Client: The target is a DUF3788 domain-containing protein from the Terrabacteria group: MLAERIDALYDMDRIWDSGGKGWSYELKWRRGGKTLCALYAKEDSIGFMVILGKAEREKFEALRGGFSPQIWAVYDAARTYHDGKWIMFEPTDESLFDDFMRLLAIKRRLNRKSR

The starting nanobody is: QVQLQESGGGLVQAGGSLRLSCAASGSILRPVISGWYRQAPGKEREFVAGIDFLGDTDYADSVKGRFTISRDNAKNTVYLQMNSLKPEDTAVYYCAVSKSFYYFRGIDNEDSYDYWGQGTQVTVSS

Predicted complex (target, then binder):
């Protein structure tokens, strides 16, 4: 479901790996040495991770009214490391999935014009 | 339910200007894309201009440099400023929005848009 939405918008490699740190599985979307996002899974839970670099954070911050409060709560609590701000969501339903797609569009542009 | 209400159409002389407005109400507060289309009598509806939630814009070649799309998020309203109007700009102008990227096919593709206004007539006299 979330993976299908990502695949519909982005033609990228999917890389499976062990999840580590309490997760069973990790699925990354990658192209050209860059990671768009990752999904994590364990028994009854999923995680959705996006890492925002400085320029991407500036774009996101400029859109404060454009995302639901739950997105901003997780963003504001997340740590920033040398490679970016690591933002992990643990959704319990699909209510945030449209916001997740908006977040991905900040990181990587969709095709703008039809063929 | 999203309801779109266009306004600002009317009769104007060639070389004149009009500003169209499209106010959204209902459940949508932050569309991911918004666009303007137009349809002249006997012709297919065509893309005019689009703007995404990041503020990036696209225009049909026939209106570049003359028309400007913009958005006021506080009023949940999209505008089309039309300058240097020509008789060939005469058409019914429709606004359209989408709430998500679920069916996104490009900002200039009608299938990317979930909701459509009723249209407003723009008539440009010589």
């Amino acid at each position: 479901m979330l993976a299908e939405r990502i695949d519909a918008l982005y033609d990228m490699d999917r890389i499976w790996d062990s999840g580590g740190k309490g997760w069973s599985y990790e699925l990354k979307w990658r192209r050209g040495g860059k990671t768009l996002c990752a999904l994590y899974a364990k028994e009854d839970s999923i995680g959705f991770m996006v890492i925002l670099g400085k320029a991407e954070r500036e774009k996101f911050e400029a859109l404060r009214g454009g995302f639901s409060p739950q997105i901003w709560a997780v963003y504001d609590a997340a740590r920033t490391y040398h490679d970016g701000k690591w933002i992990m969501f643990e959704p319990t339903d699909e209510s945030l999935f449209d916001d997740f797609m908006r977040l991905l569009a900040i990181k990587r542009r969709l095709n703008r014009k039809s063929r | 339910q999203v309801q779109l209400q266009e306004s600002g159409g009317g009769l104007v002389q060639a070389g004149g200007s009009l500003r169209l407005s499209c106010a959204a109400s209902g459940s949508i507060l932050r569309p991911v894309i918004s666009g303007w289309y137009r349809q002249a009598p006997g012709k297919e509806r065509e893309f005019v201009a689009g703007i995404d939630f990041l503020g990036d814009t696209d225009y049909a070649d026939s209106v570049k440099g003359r028309f400007t799309i913009s958005r006021d998020n506080a009023k949940n309203t999209v505008y089309l400023q039309m300058n240097s109007l020509k008789p060939e700009d005469t058409a019914v102008y429709y606004c359209a929005v989408s709430k998500s990227f679920y069916y996104f096919r490009g900002i200039d593709n009608e299938d990317s848009y979930d909701y459509w206004g009723q249209g407003t007539q723009v008539t440009v006299s010589s």

Consultant: All structures and binding outcomes here are computed predictions, not measurements.

Client: Numbering each chain sequentially, how does the binder mutation D52Y in CDR2 compare with the start?

Consultant: The start has no reliable pose, so Asp52 has no assignable contacts. The variant probably underperforms it. Its placement is also uncertain, leaving the drop unexplained, and the start remains the reference.

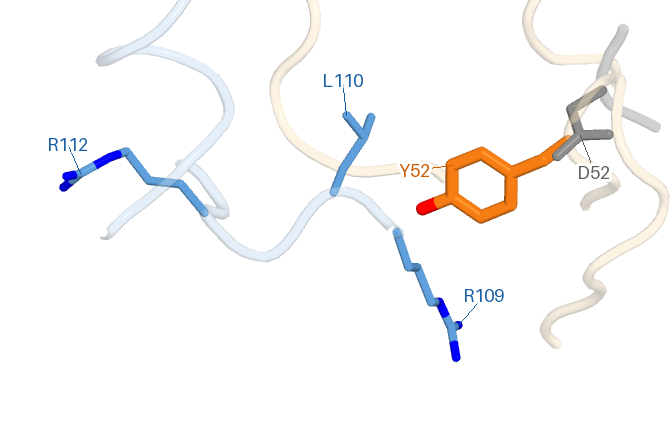
D52Y near target Arg109, Leu110 and Arg112, with the old side chain gray, the new one orange and target residues blue. Throughout, dashed lines are the polar contacts of just the one model drawn; only those that persist from model to model count as bonds in the text.

Client: Would D108H in CDR3 help or hurt?

Consultant: Asp108's partners are likewise unknown. The mutation is predicted to hurt, and no clear binding mode emerges to show why.

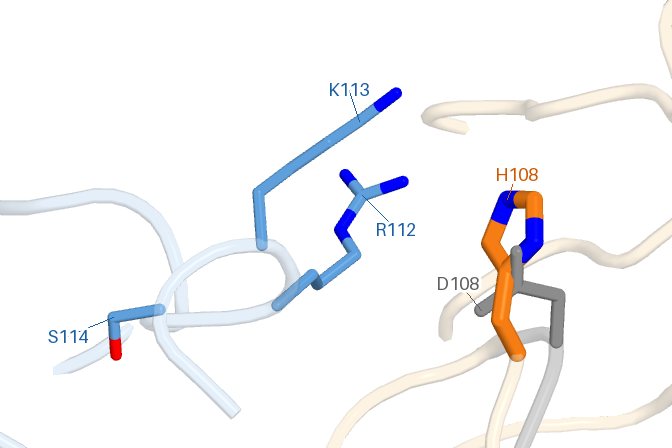
D108H with target Arg112, Lys113 and Ser114.

Client: Is Y102E in CDR3 tolerated without loss of affinity?

Consultant: Tyr102 cannot be placed against the target either. Yes, and predicted affinity even improves greatly, making this the reference. The binder now takes a defined pose, although Glu102 makes no lasting contact. Its charge may suit this basic site, or the tyrosine may have been in the way.

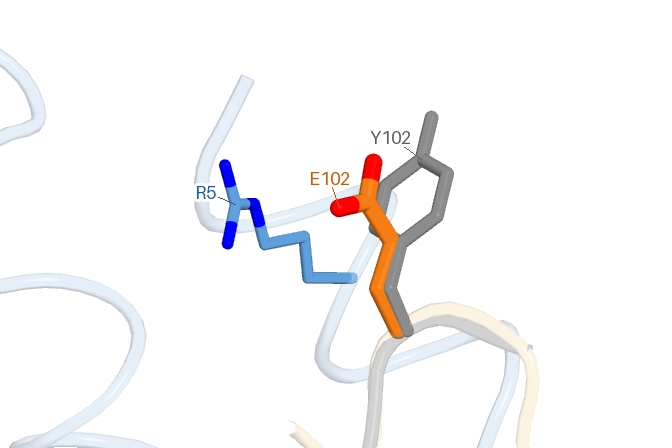
Y102E with target Arg5.

Client: True or false: L54F in CDR2 weakens binding.

Consultant: Leu54 rests against target Arg109. True, predicted binding becomes far weaker. The pose turns uncertain, perhaps because a rigid ring is too bulky here.

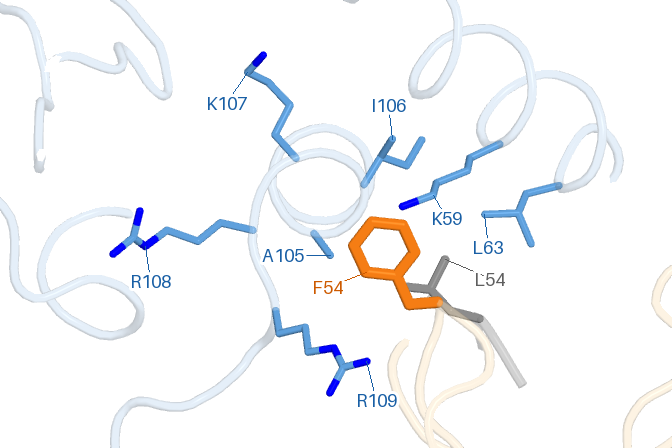
L54F with target Leu63, Ala105, Ile106 and Arg109 among its neighbours.

Client: Would you keep F101V in CDR3 or drop it?

Consultant: Phe101 sits against target Leu9, Met101, Ala105 and Leu110. Drop it; modelled binding suffers badly. No convincing pose remains, and valine is probably too short to span that hydrophobic patch.

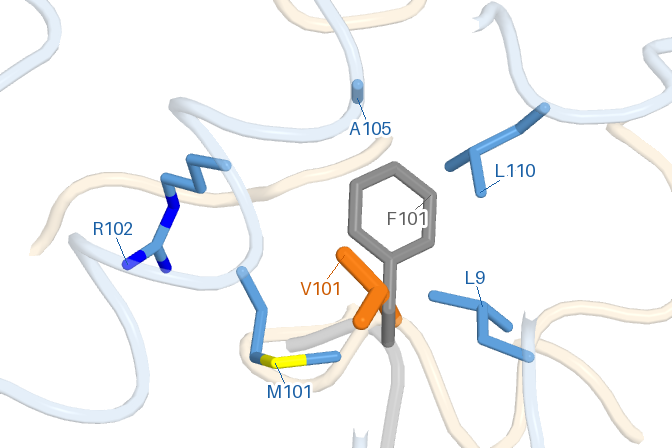
F101V with target Leu9, Met101, Arg102, Ala105 and Leu110.

Client: How does D58Q in CDR2 compare with the reference?

Consultant: Asp58 forms a salt bridge with target Lys113. The variant probably does far worse. It cannot be placed reliably, suggesting that a neutral amide is no substitute for the charge.

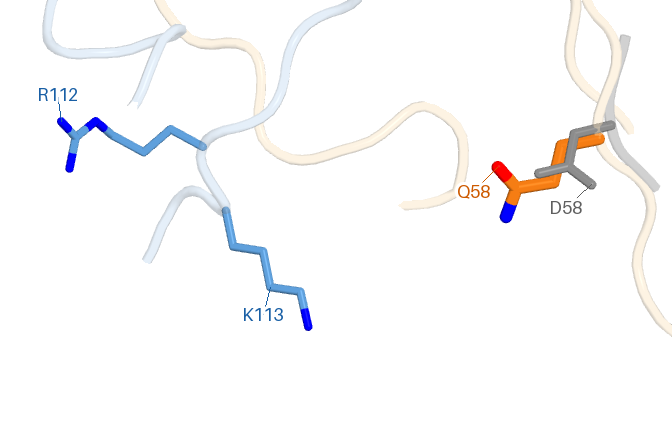
D58Q with target Arg112 and Lys113.

Client: Would E102Y, F104Y and I107L together help or hurt?

Consultant: In CDR3, Glu102 has no regular partner, Phe104 touches target Leu9, Leu110 and Asn111, and Ile107 lies against target Arg112, their backbones hydrogen-bonded. The trio is predicted to hurt severely, leaving no settled pose. Undoing the helpful Y102E is a plausible cause, but the three effects cannot be separated here.

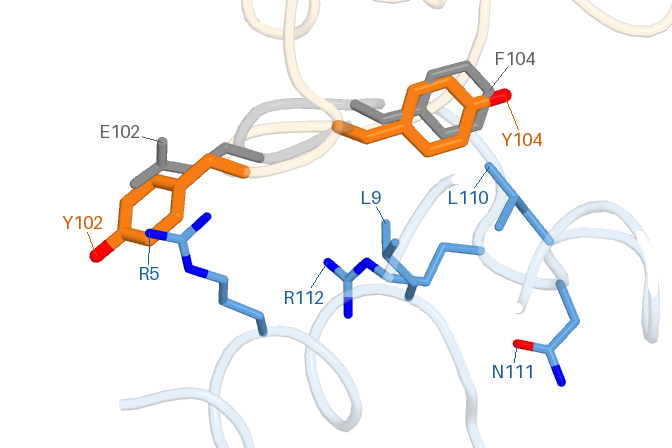
F104Y and E102Y with target Arg5, Leu9, Leu110, Asn111 and Arg112.

Client: Is G106F in CDR3 tolerated?

Consultant: Gly106 just grazes the target loop from Asn111 to Ser114. No, much of the predicted affinity is lost, along with a dependable pose. There may be no room for a ring, or CDR3 may need glycine's flexibility.

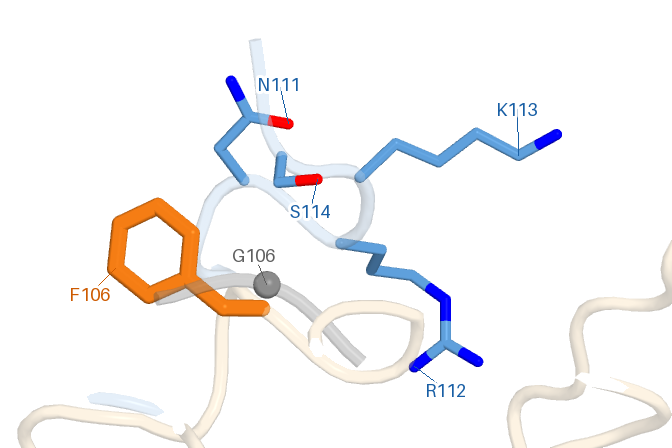
G106F overlaid on the reference pose, with target Asn111, Arg112, Lys113 and Ser114.

Client: True or false: D52T makes a weaker binder.

Consultant: Asp52 now forms a salt bridge with target Arg112. True, binding is expected to be much weaker. The pose is unresolved, possibly because threonine cannot replace that charge pair or support the same CDR2 shape.

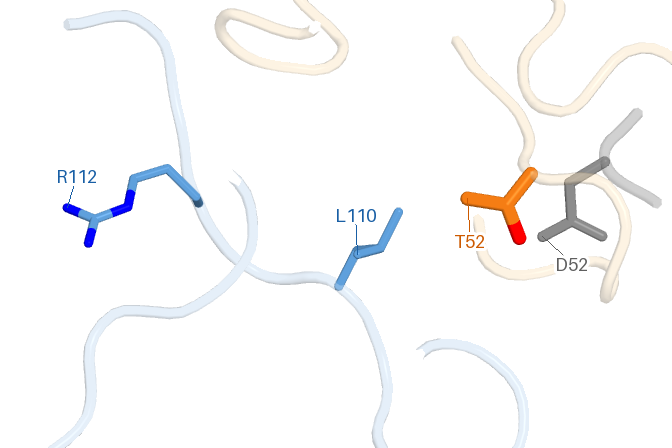
D52T with target Leu110 and Arg112.

Client: Would you keep a variant with P31I, D52N and D56E?

Consultant: Pro31 in CDR1 brushes target Arg102, and Asp52 pairs with target Arg112. Asp56 makes a salt bridge to target Arg109, plus packing and a backbone hydrogen bond to Arg112. Drop it; computed binding falls sharply, with no clear pose. Neutralising one acid and lengthening another may upset the arginine pairing, though losing proline could also matter.

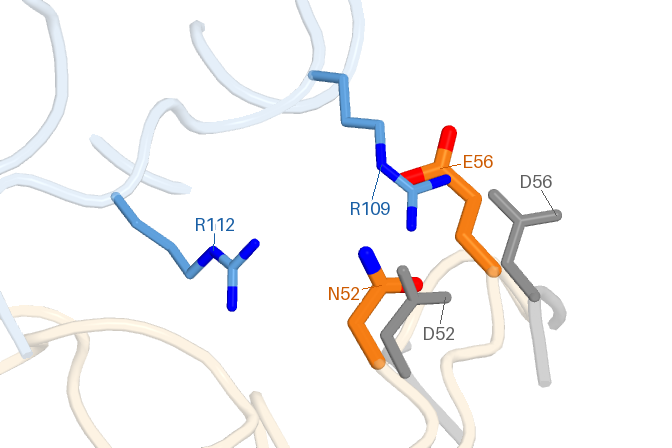
D56E and D52N with target Arg109 and Arg112.

Client: How do R30Y, L54I and F101Y together affect the binder?

Consultant: Arg30 in CDR1 lies on target Gly65 and Gly66, with a backbone hydrogen bond to Arg102. Leu54 meets target Arg109, and Phe101 covers the hydrophobic patch. This variant probably outperforms the reference, and replaces it.

Tyr30 keeps the old contacts and adds target Leu63, Ile54 shifts to target Ala105 and Ile106, and Tyr101 holds the same patch. Binder Phe53 trades target Ala105 for Phe67, while target Arg112 loses its salt bridge to Asp52 and hydrogen bond to Asp56. Better hydrophobic packing may outweigh those losses, but no single mutation can take the credit.

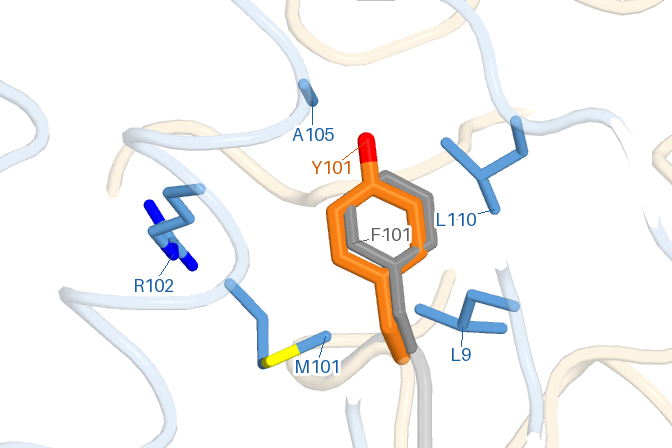
F101Y with target Leu9, Met101, Arg102, Ala105 and Leu110.

Client: Would F53D in CDR2 help or hurt?

Consultant: Phe53 nestles among target Leu63, Phe67, Arg102 and Ile106. It is predicted to hurt a great deal. The binder finds no definite position, probably because a small, charged side chain suits this largely nonpolar spot poorly, despite the arginine.

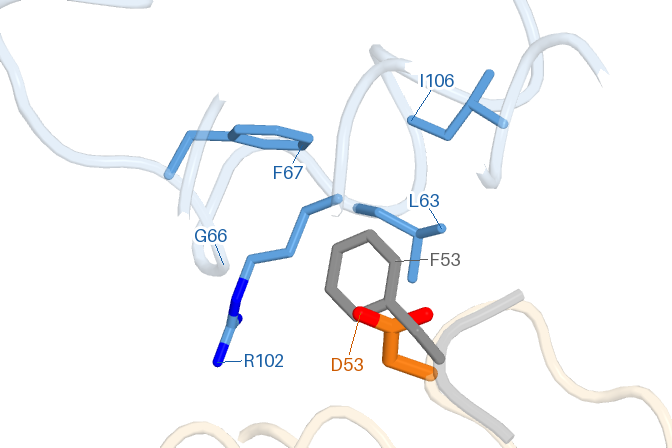
F53D overlaid on the reference pose, with target Leu63, Gly66, Phe67, Arg102 and Ile106.

Client: Is Y101A tolerated without loss of affinity?

Consultant: Tyr101 contacts target Leu9, Met101, Ala105 and Leu110. No, predicted affinity drops steeply. Ala101 reaches only Leu9, while binder Phe53 loses target Ile106 and binder Phe104 picks up target Arg112. As with valine, a small side chain seems unable to fill the patch.

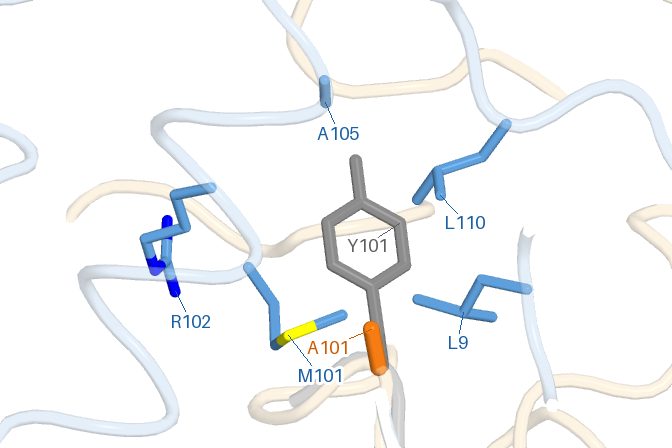
Y101A with target Leu9, Met101, Arg102, Ala105 and Leu110.

Client: True or false: combining F53V, D56P and E102V weakens binding.

Consultant: Phe53 occupies the cluster around target Phe67, Asp56 pairs with target Arg109, and Glu102 skims target Arg5. True, modelled binding is far weaker, with no trustworthy pose. Losing a ring, removing two negative charges or constraining CDR2 with proline could each contribute.

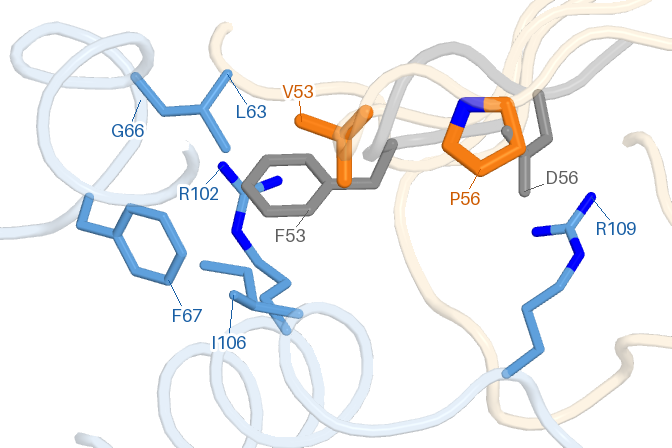
F53V and D56P with target Leu63, Gly66, Phe67, Arg102, Ile106 and Arg109.

Client: Would you keep S100G in CDR3 or drop it?

Consultant: Ser100 hydrogen-bonds to target Asp98. Either way; predicted binding hardly shifts, so the reference retains serine. Glycine gives up that bond, but binder Asp108 gains hydrogen bonds to target Ser114, which may compensate.

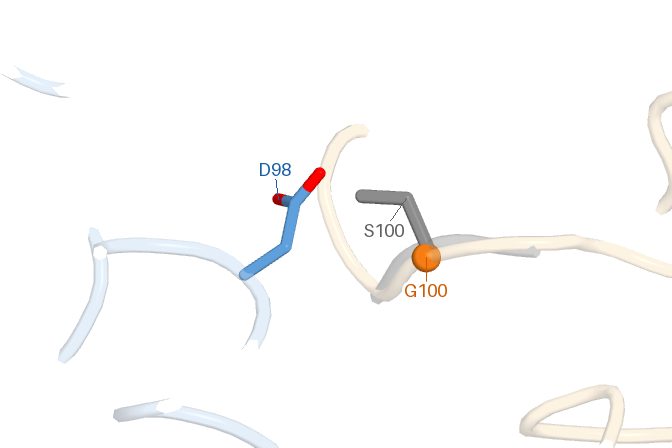
S100G with target Asp98.

Client: How does F104Y alone compare with the reference?

Consultant: Phe104 leans on target Leu9 and Leu110. The variant probably outperforms the reference and is carried forward. Tyr104 touches the same leucines, so the contacts don't explain the gain. This mutation also belongs to the trio that fares badly on the earlier reference, so a losing combination need not condemn each member.

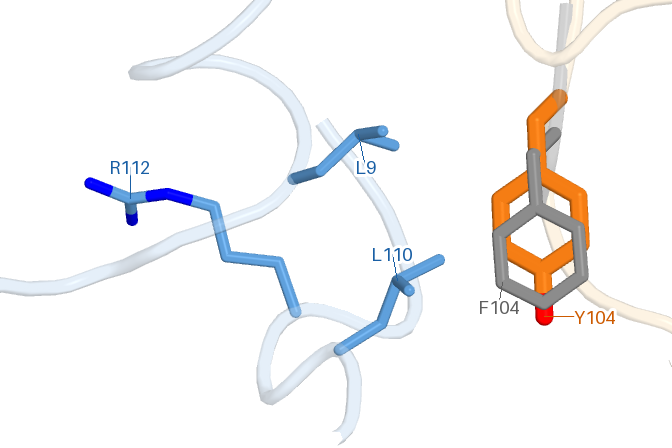
F104Y with target Leu9, Leu110 and Arg112.

Client: Which design is best overall?

Consultant: The one carrying R30Y, L54I, F101Y, Y102E and F104Y. It is predicted to bind far better than the start, with moderate confidence in its interface: QVQLQESGGGLVQAGGSLRLSCAASGSILYPVISGWYRQAPGKEREFVAGIDFIGDTDYADSVKGRFTISRDNAKNTVYLQMNSLKPEDTAVYYCAVSKSYEYYRGIDNEDSYDYWGQGTQVTVSS

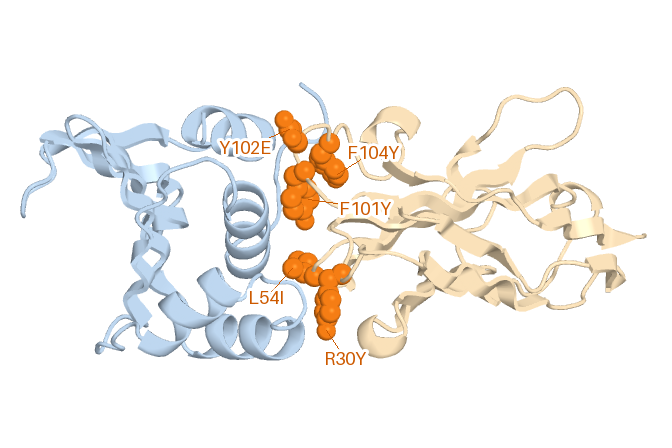
The final complex, with the target pale blue, the binder pale orange and side chains that differ from the start as orange spheres.

Client: What does this target want from a binder?

Consultant: The predictions favor aromatic cover on two hydrophobic patches. On one, binder Tyr101 and Tyr104 share target Leu9 and Leu110, with Tyr101 extending to Met101 and Ala105 on a target helix. On the other, binder Phe53 meets target Leu63, Phe67 and Ile106, flanked by binder Tyr30 and the aliphatic Ile54.

They also favor acidic binder residues around this basic site: Asp56 for target Arg109, Asp58 and Asp52, although those two lack salt bridges in the final model, and Glu102, despite its closeness to target Asp98. Backbone hydrogen bonds from binder Tyr30 and Lys99 hold target Arg102, while binder Ser100 appears dispensable.

In the binder, the predictions argue against small side chains at 101, aspartate at 53, phenylalanine at 54 or 106, tyrosine at 102, and neutral replacements at 52 or 58.